# Antibody mutations at the RecR Toprim interface

The target is the Toprim domain of recombination protein RecR from Halorhodospira halophila.

Target sequence: TLLCVVESSADVFALEQATDFQGLYFVLGGALSPLDGIGPEELGLDRLQQRLEAGEVEEIILATNPTIEGEATAHYVQSLAAERGVRTTRIAHGVP

Starting antibody Fv, numbered sequentially along each chain: VH: QITLKESGPTLVKPTQTLTLTCTFSGFSLSDADARGSWIRQPPGKALEWLASIDSNDKKAYNPSLKSRLTVTKDTSKNQVVLTMTNMDPVDTATYYCARMGWFNPHYWGQGTLVTVSS VL: DIQMTQSPSSLSTSVGDRVTITCRASQDISFLLAWYQQKPGKAPKLLIYDATKLHSGVASRFSGSGSGTDFTFTISSLQPEDVATYFCQQGWRFPTTFGQGTKLEIK

Predicted complex (target, then binder):
Amino acid sequence: TLLCVVESSADVFALEQATDFQGLYFVLGGALSPLDGIGPEELGLDRLQQRLEAGEVEEIILATNPTIEGEATAHYVQSLAAERGVRTTRIAHGVP
Amino acid sequence: QITLKESGPTLVKPTQTLTLTCTFSGFSLSDADARGSWIRQPPGKALEWLASIDSNDKKAYNPSLKSRLTVTKDTSKNQVVLTMTNMDPVDTATYYCARMGWFNPHYWGQGTLVTVSS
Amino acid sequence: DIQMTQSPSSLSTSVGDRVTITCRASQDISFLLAWYQQKPGKAPKLLIYDATKLHSGVASRFSGSGSGTDFTFTISSLQPEDVATYFCQQGWRFPTTFGQGTKLEIK
Repeated sequence: TLLCVVESSADVFALEQATDFQGLYFVLGGALSPLDGIGPEELGLDRLQQRLEAGEVEEIILATNPTIEGEATAHYVQSLAAERGVRTTRIAHGVP
Repeated sequence: QITLKESGPTLVKPTQTLTLTCTFSGFSLSDADARGSWIRQPPGKALEWLASIDSNDKKAYNPSLKSRLTVTKDTSKNQVVLTMTNMDPVDTATYYCARMGWFNPHYWGQGTLVTVSS
Repeated sequence: DIQMTQSPSSLSTSVGDRVTITCRASQDISFLLAWYQQKPGKAPKLLIYDATKLHSGVASRFSGSGSGTDFTFTISSLQPEDVATYFCQQGWRFPTTFGQGTKLEIK
């Protein structure tokens, strides 16, 4: 019911060490960069969309890095979630 | 209030190099989310994106024109500069600079018409 | 490159009429589609971004819808000041690309 979206597996490890978060993770494997040709397909966001459409996710925590690419990714996921009535929270995430 | 102003020559001869400067007001190119772009519009034709540069000096170029384009910035003057080599009459267009949002241009300059003719 | 194809290429209609313009992408671009208004001799003006979101200061008679490959731009009641060329832009995949435009006139 609670899904945390991160850029990498290292971010999962960092969050597990820094918090007692008990939800699930969605690991993107990168961040959106239209200028570099990294779009939603390359990050598997179609799969995230499918999970949102299944109706089991109640809230997404957006834990992408505080970079231009990470904020663009957070914006995209926020829009995707809003279309499906899923709440989003953007967290201030420190770099490891 | 964000504003952008293009400056440079309005007439260029074939084979010459075009240099255009965009001066930004209302935000700083050193801001972490600042990204500027150059976009042109030939008379009566669709807009064509040329180049972008962000606050980290990361640059991107339209692949069809990459060998002819250089984009740089001067943060102290709050300017972005486009250089385009080997100009040809087909490059006649209005050249715009823009400040990007996440996925699209949000603020545009007035544009400057550059005519390439002998 | 992703091609953006607009329909119609031009249209002429009356003040007060509802105007509909379509934009089709050559591949799925999700919701990363913007609509611009451009009057002769002027810079483009952003109207709609992310397919449906009104940009700050834009009149509510303008709206957008769609996702994937098929997008629609609507003016609910045409006003005289809406005479312009309208075009779409995709922000999904490098390089960003623009539609060829739809010229809107009042008869």

All structures and binding outcomes here are computed predictions, not laboratory measurements.

## The VL loops and CDR-H2

Problem: What happens when VL leucine 32 goes to phenylalanine in CDR-L1 and VL arginine 93 to asparagine in CDR-L3?

Solution: Predicted binding is weaker. Originally, VL Leu32 rests against target Tyr76 and VL Arg93 forms a salt bridge with target Glu42. The variant cannot be placed reliably, so its contacts are unknown. The starting design remains the incumbent, the best design so far and the base for the next step.

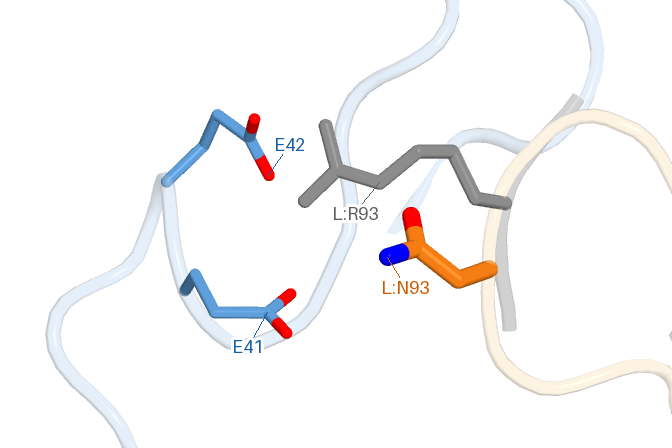
VL arginine 93 to asparagine near target Glu41 and Glu42, with the old side chain gray, the new one orange and target residues blue. Dashes in these pictures mark polar contacts in a single prediction; some don't hold up in repeat predictions, and the text doesn't count them.

Problem: How does VH lysine 58 to glutamate, in CDR-H2, fare?

Solution: The modelled interaction gets weaker. Lysine forms salt bridges with target Asp36 and Glu69. No dependable structure emerges for glutamate, but a negative charge facing two acids would probably repel them.

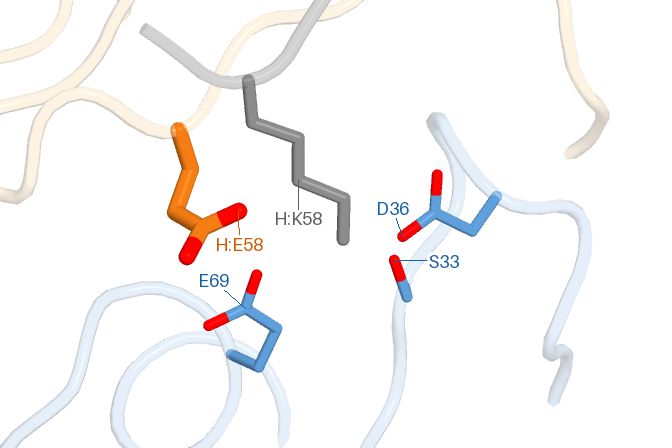
VH lysine 58 to glutamate, with target Ser33, Asp36 and Glu69.

Problem: What does VL leucine 32 to isoleucine do?

Solution: By the model, this variant is less likely to bind. Its placement is uncertain, but since the two side chains are equal in size, the contact with target Tyr76 may depend on leucine's shape.

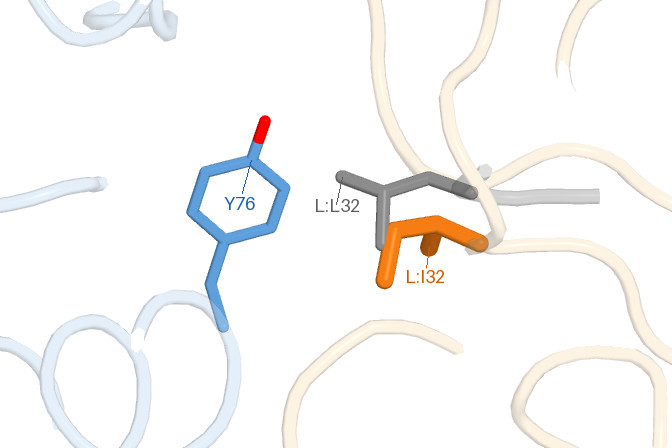
VL leucine 32 to isoleucine, beside target Tyr76.

Problem: What follows from VL aspartate 50 to isoleucine, in CDR-L2?

Solution: The mutation weakens predicted binding. Aspartate makes a hydrogen bond to target His75, which an isoleucine side chain cannot do. That may be the cost, though the new complex is too uncertain to confirm it.

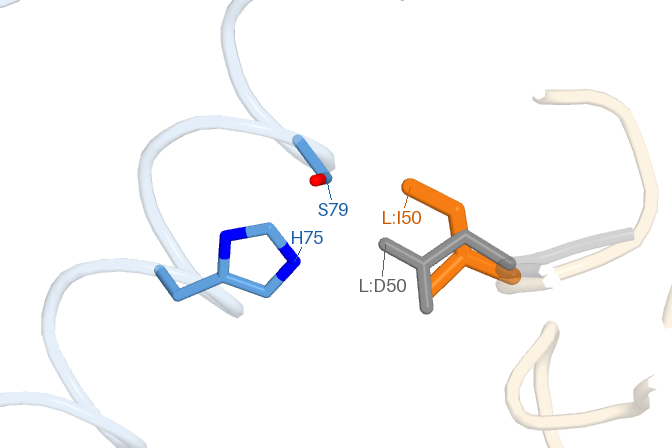
VL aspartate 50 to isoleucine, overlaid on the earlier design's pose, with target His75 and Ser79.

Problem: What if one step combines VH lysine 58 to histidine with VL arginine 93 to asparagine?

Solution: Binding becomes less likely in the model. The original residues pair with target Asp36, Glu69 and Glu42, whereas histidine is mostly uncharged and asparagine is neutral. Lost charge attraction is plausible, but the geometry is unresolved and the two effects cannot be separated.

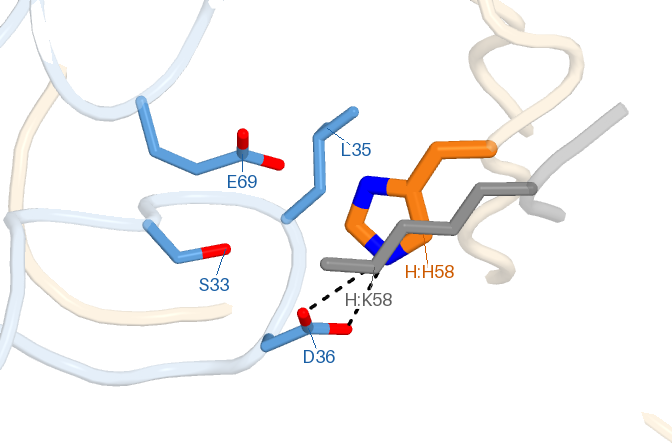
VH lysine 58 to histidine, with target Ser33, Leu35, Asp36 and Glu69.

Problem: How does VL leucine 32 to phenylalanine do alone?

Solution: Predicted binding is weaker, and the model settles on no clear arrangement. Phenylalanine could in principle stack with target Tyr76, yet both it and isoleucine trail leucine, suggesting that fit matters more here than hydrophobicity alone.

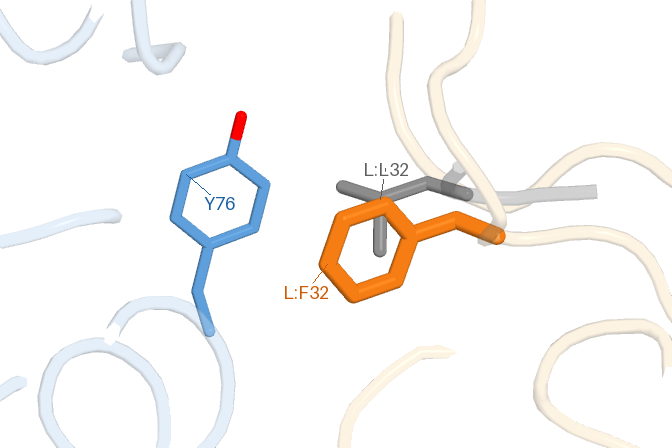
VL leucine 32 to phenylalanine, beside target Tyr76.

Problem: What is the effect of VH aspartate 54 to isoleucine, in CDR-H2?

Solution: The modelled interaction weakens. Aspartate touches target Ile68 and lies near the like-charged target Glu69, so a hydrophobic replacement might seem attractive. Those contacts do not explain the result, and the variant gives no trustworthy structure.

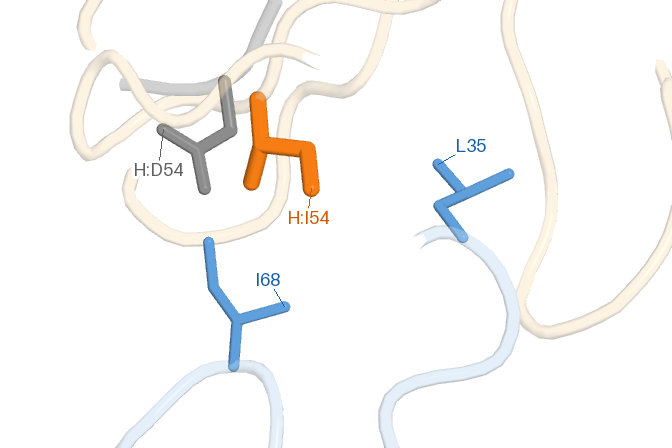
VH aspartate 54 to isoleucine, with target Leu35 and Ile68.

Problem: What comes of VL glycine 91 to asparagine, in CDR-L3?

Solution: The model rates binding as less likely. Glycine only grazes target Pro34, and asparagine's contacts cannot be established. The loop may need glycine's flexibility or lack room for a side chain.

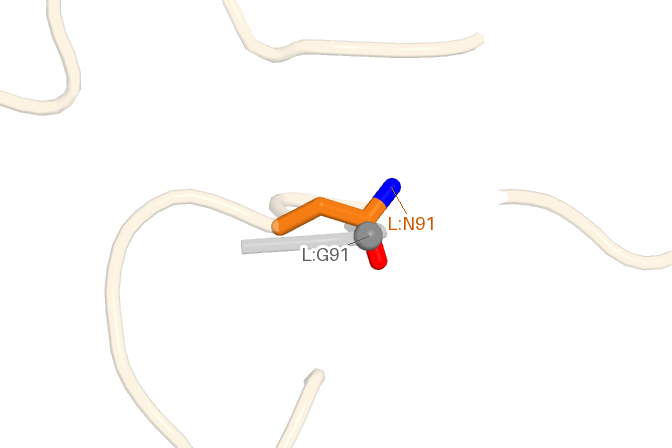
VL glycine 91 to asparagine, with no target residue near enough to draw.

Problem: How does the design respond to VL phenylalanine 31 to serine, in CDR-L1?

Solution: Its predicted binding is weaker. The ring lies against Tyr76, Ser79 and Leu80 on a target helix. The variant's position is uncertain, but small, polar serine probably cannot cover that largely hydrophobic patch.

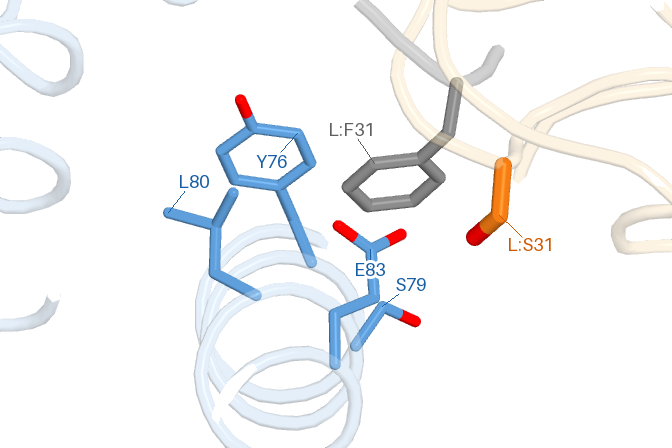
VL phenylalanine 31 to serine, with target Tyr76, Ser79, Leu80 and Glu83.

## CDR-H1 and CDR-H3

Problem: What do VH arginine 35 to lysine in CDR-H1 and VH phenylalanine 103 to tyrosine in CDR-H3 do together?

Solution: They weaken the modelled interaction. In the incumbent, still the starting design, VH Arg35 meets target Leu35, while VH Phe103 sits among target Leu32, Pro34, Ala72 and His75. Either a shorter side chain or an added hydroxyl could disturb this packing, but no reliable structure shows which.

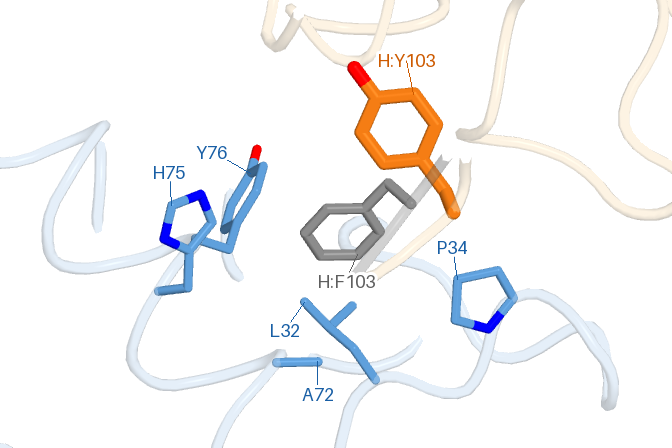
VH phenylalanine 103 to tyrosine, overlaid on the earlier design's pose, with target Leu32, Pro34, Ala72 and His75.

Problem: What about VH aspartate 33 to tryptophan in CDR-H1 with VH tryptophan 102 to phenylalanine in CDR-H3?

Solution: Predicted binding is stronger, and this variant becomes the incumbent. Where aspartate hardly reaches target Ile68, VH Trp33 packs against target Ile68 and Glu71 and hydrogen-bonds to the backbone of target Thr67. VH Phe102 keeps the larger ring's contacts with target Glu71, Ala72 and His75. Added burial or a better ring fit could contribute; this step isolates neither.

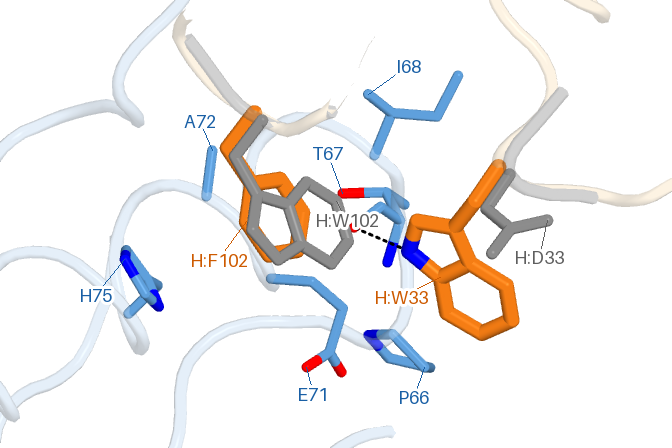
VH tryptophan 102 to phenylalanine and VH aspartate 33 to tryptophan, with target Thr67, Ile68, Glu71, Ala72 and His75.

## CDR-L3 and the VH loops

Problem: What does VL arginine 93 to leucine do to this incumbent?

Solution: It makes binding less likely by the model, so arginine stays. Arginine here forms salt bridges with target Glu41 and Glu42, whereas leucine merely brushes target Gly37. This acidic patch appears to favor a positive partner.

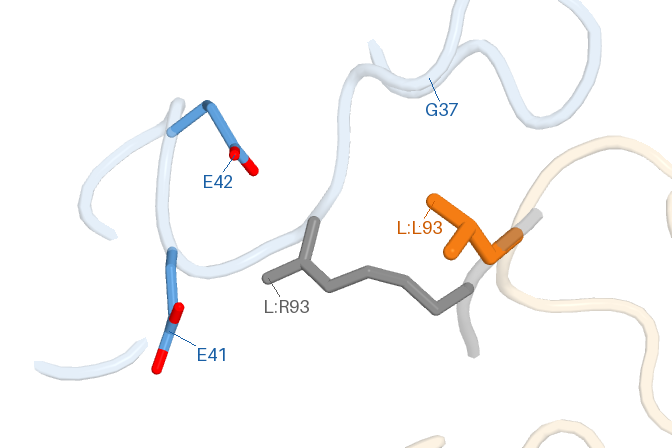
VL arginine 93 to leucine, with target Gly37, Glu41 and Glu42.

Problem: How does VL tryptophan 92 to tyrosine, in CDR-L3, fare?

Solution: The modelled interaction gets stronger, and the mutation is kept. Both rings rest on target Pro40, a common pairing of aromatic and proline, so the contacts do not explain the gain.

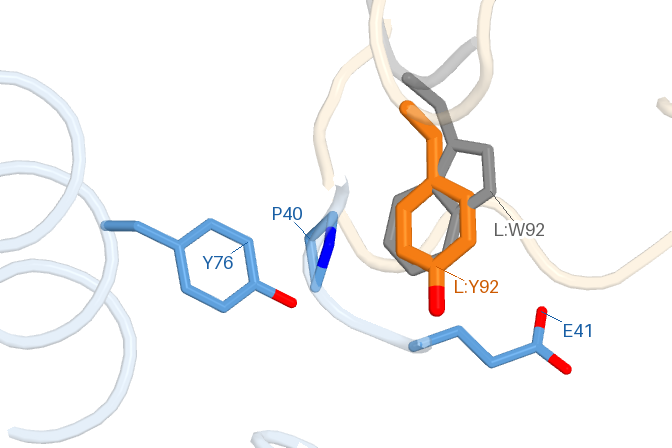
VL tryptophan 92 to tyrosine, with target Pro40, Glu41 and Tyr76.

Problem: What follows from VL threonine 96 to tyrosine, in the same loop?

Solution: The variant is more likely to bind, by the model, and becomes the incumbent. Threonine has no consistent target contact, while tyrosine reaches target Pro34.

Hydrogen bonds also appear between VH Lys58 and target Ser33, between VL Arg93 and the backbone of target Gly37, and between the backbones of VL Phe94 and target Pro34. Meanwhile, VH Arg35 and Asp54 lose touch with target Leu35, and VL Arg93 loses its salt bridge to target Glu41. A closer fit around the proline may outweigh those losses.

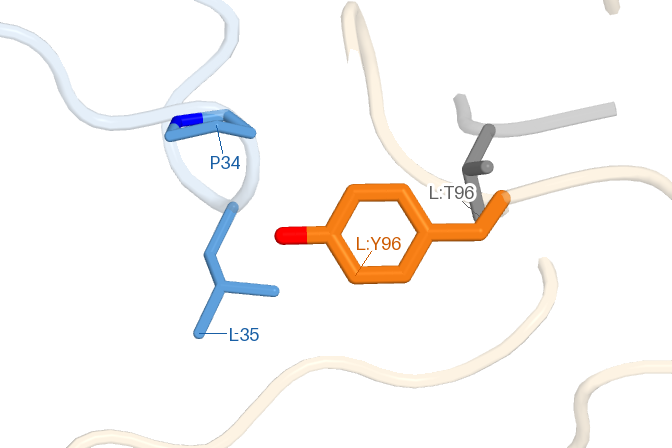
VL threonine 96 to tyrosine, with target Pro34 and Leu35.

Problem: What happens with VH lysine 58 to leucine plus VL tyrosine 92 to glutamine?

Solution: Predicted binding is much weaker, and neither mutation is kept. Leucine cannot reproduce lysine's hydrogen bond to target Ser33 or its salt bridges to target Asp36 and Glu69. Glutamine offers no ring for target Pro40. Either loss could matter, and the model finds no convincing complex.

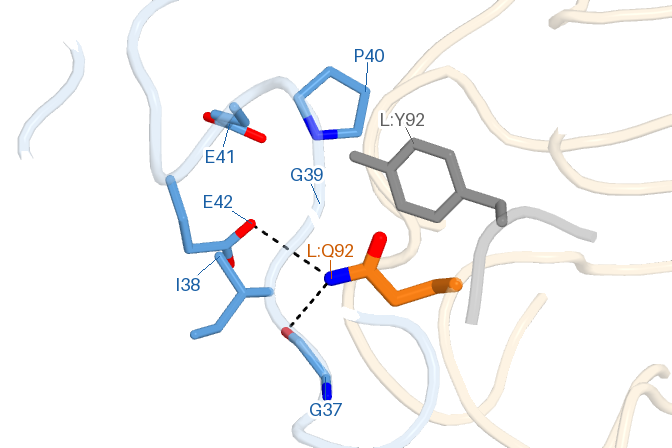
VL tyrosine 92 to glutamine, with target residues Gly37 through Glu42.

Problem: What results from returning VH tryptophan 33 to aspartate while mutating VL phenylalanine 94 to leucine in CDR-L3?

Solution: The modelled interaction strengthens, and both mutations enter the incumbent. Tryptophan covers target Pro66, Thr67, Ile68 and Glu71, of which aspartate retains only Ile68. Phenylalanine has a backbone hydrogen bond with target Pro34 and leans on target Leu35, while leucine just skims both.

The binder also shifts. VH Arg35 and Asp54 regain target Leu35, and VH Phe102 reaches target Leu32. VH Asp54 leaves target Ile68 and the like charge of target Glu69, while VH Lys58 loses its salt bridge to that glutamate. Since both mutated sites lose contacts, the benefit may come from this repositioning.

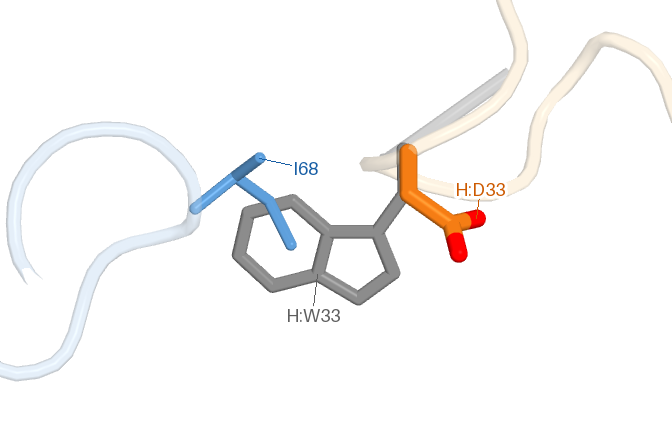
VH tryptophan 33 to aspartate near target Ile68, with the old binder overlaid on the new pose.

## The whole interface

The best design overall is predicted to bind much more strongly than the start, with a confidently modelled interface. It carries VH tryptophan 102 to phenylalanine and, in VL, tryptophan 92 to tyrosine, phenylalanine 94 to leucine and threonine 96 to tyrosine.

Final sequence: VH: QITLKESGPTLVKPTQTLTLTCTFSGFSLSDADARGSWIRQPPGKALEWLASIDSNDKKAYNPSLKSRLTVTKDTSKNQVVLTMTNMDPVDTATYYCARMGFFNPHYWGQGTLVTVSS VL: DIQMTQSPSSLSTSVGDRVTITCRASQDISFLLAWYQQKPGKAPKLLIYDATKLHSGVASRFSGSGSGTDFTFTISSLQPEDVATYFCQQGYRLPYTFGQGTKLEIK

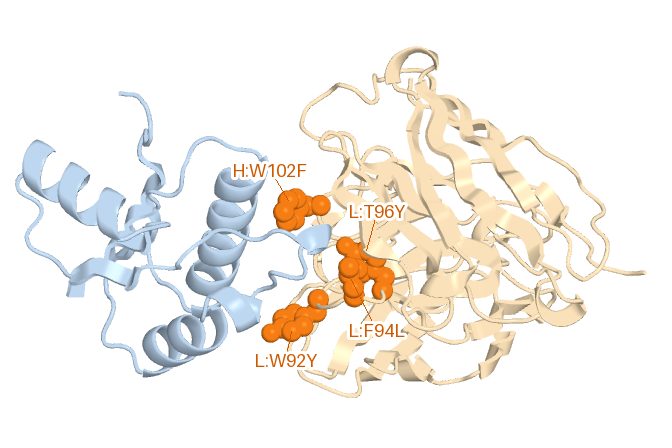
The final complex, with the target pale blue, the binder pale orange and side chains that differ from the start as orange spheres.

The predictions favor a binder that combines fitted hydrophobic packing with positive charges facing RecR's acids. VH Phe102 lies against target Leu32, Pro34, Ile68, Glu69 and Ala72, while VH Arg35, Ser52, Asp54, Lys58 and Ala60 surround target Leu35. Around target Tyr76, the model prefers phenylalanine at VL 31 and leucine at VL 32. It also favors tyrosine at VL 92, against target Pro40, and at VL 96. The preferred charges are VH Lys58 facing target Asp36 and VL Arg93 facing target Glu41 and Glu42.

The predictions argue against removing or reversing those charges, shrinking VL Phe31 to serine, reshaping VL Leu32, putting asparagine at VL 91, or replacing VL Asp50 or VH Asp54 with isoleucine.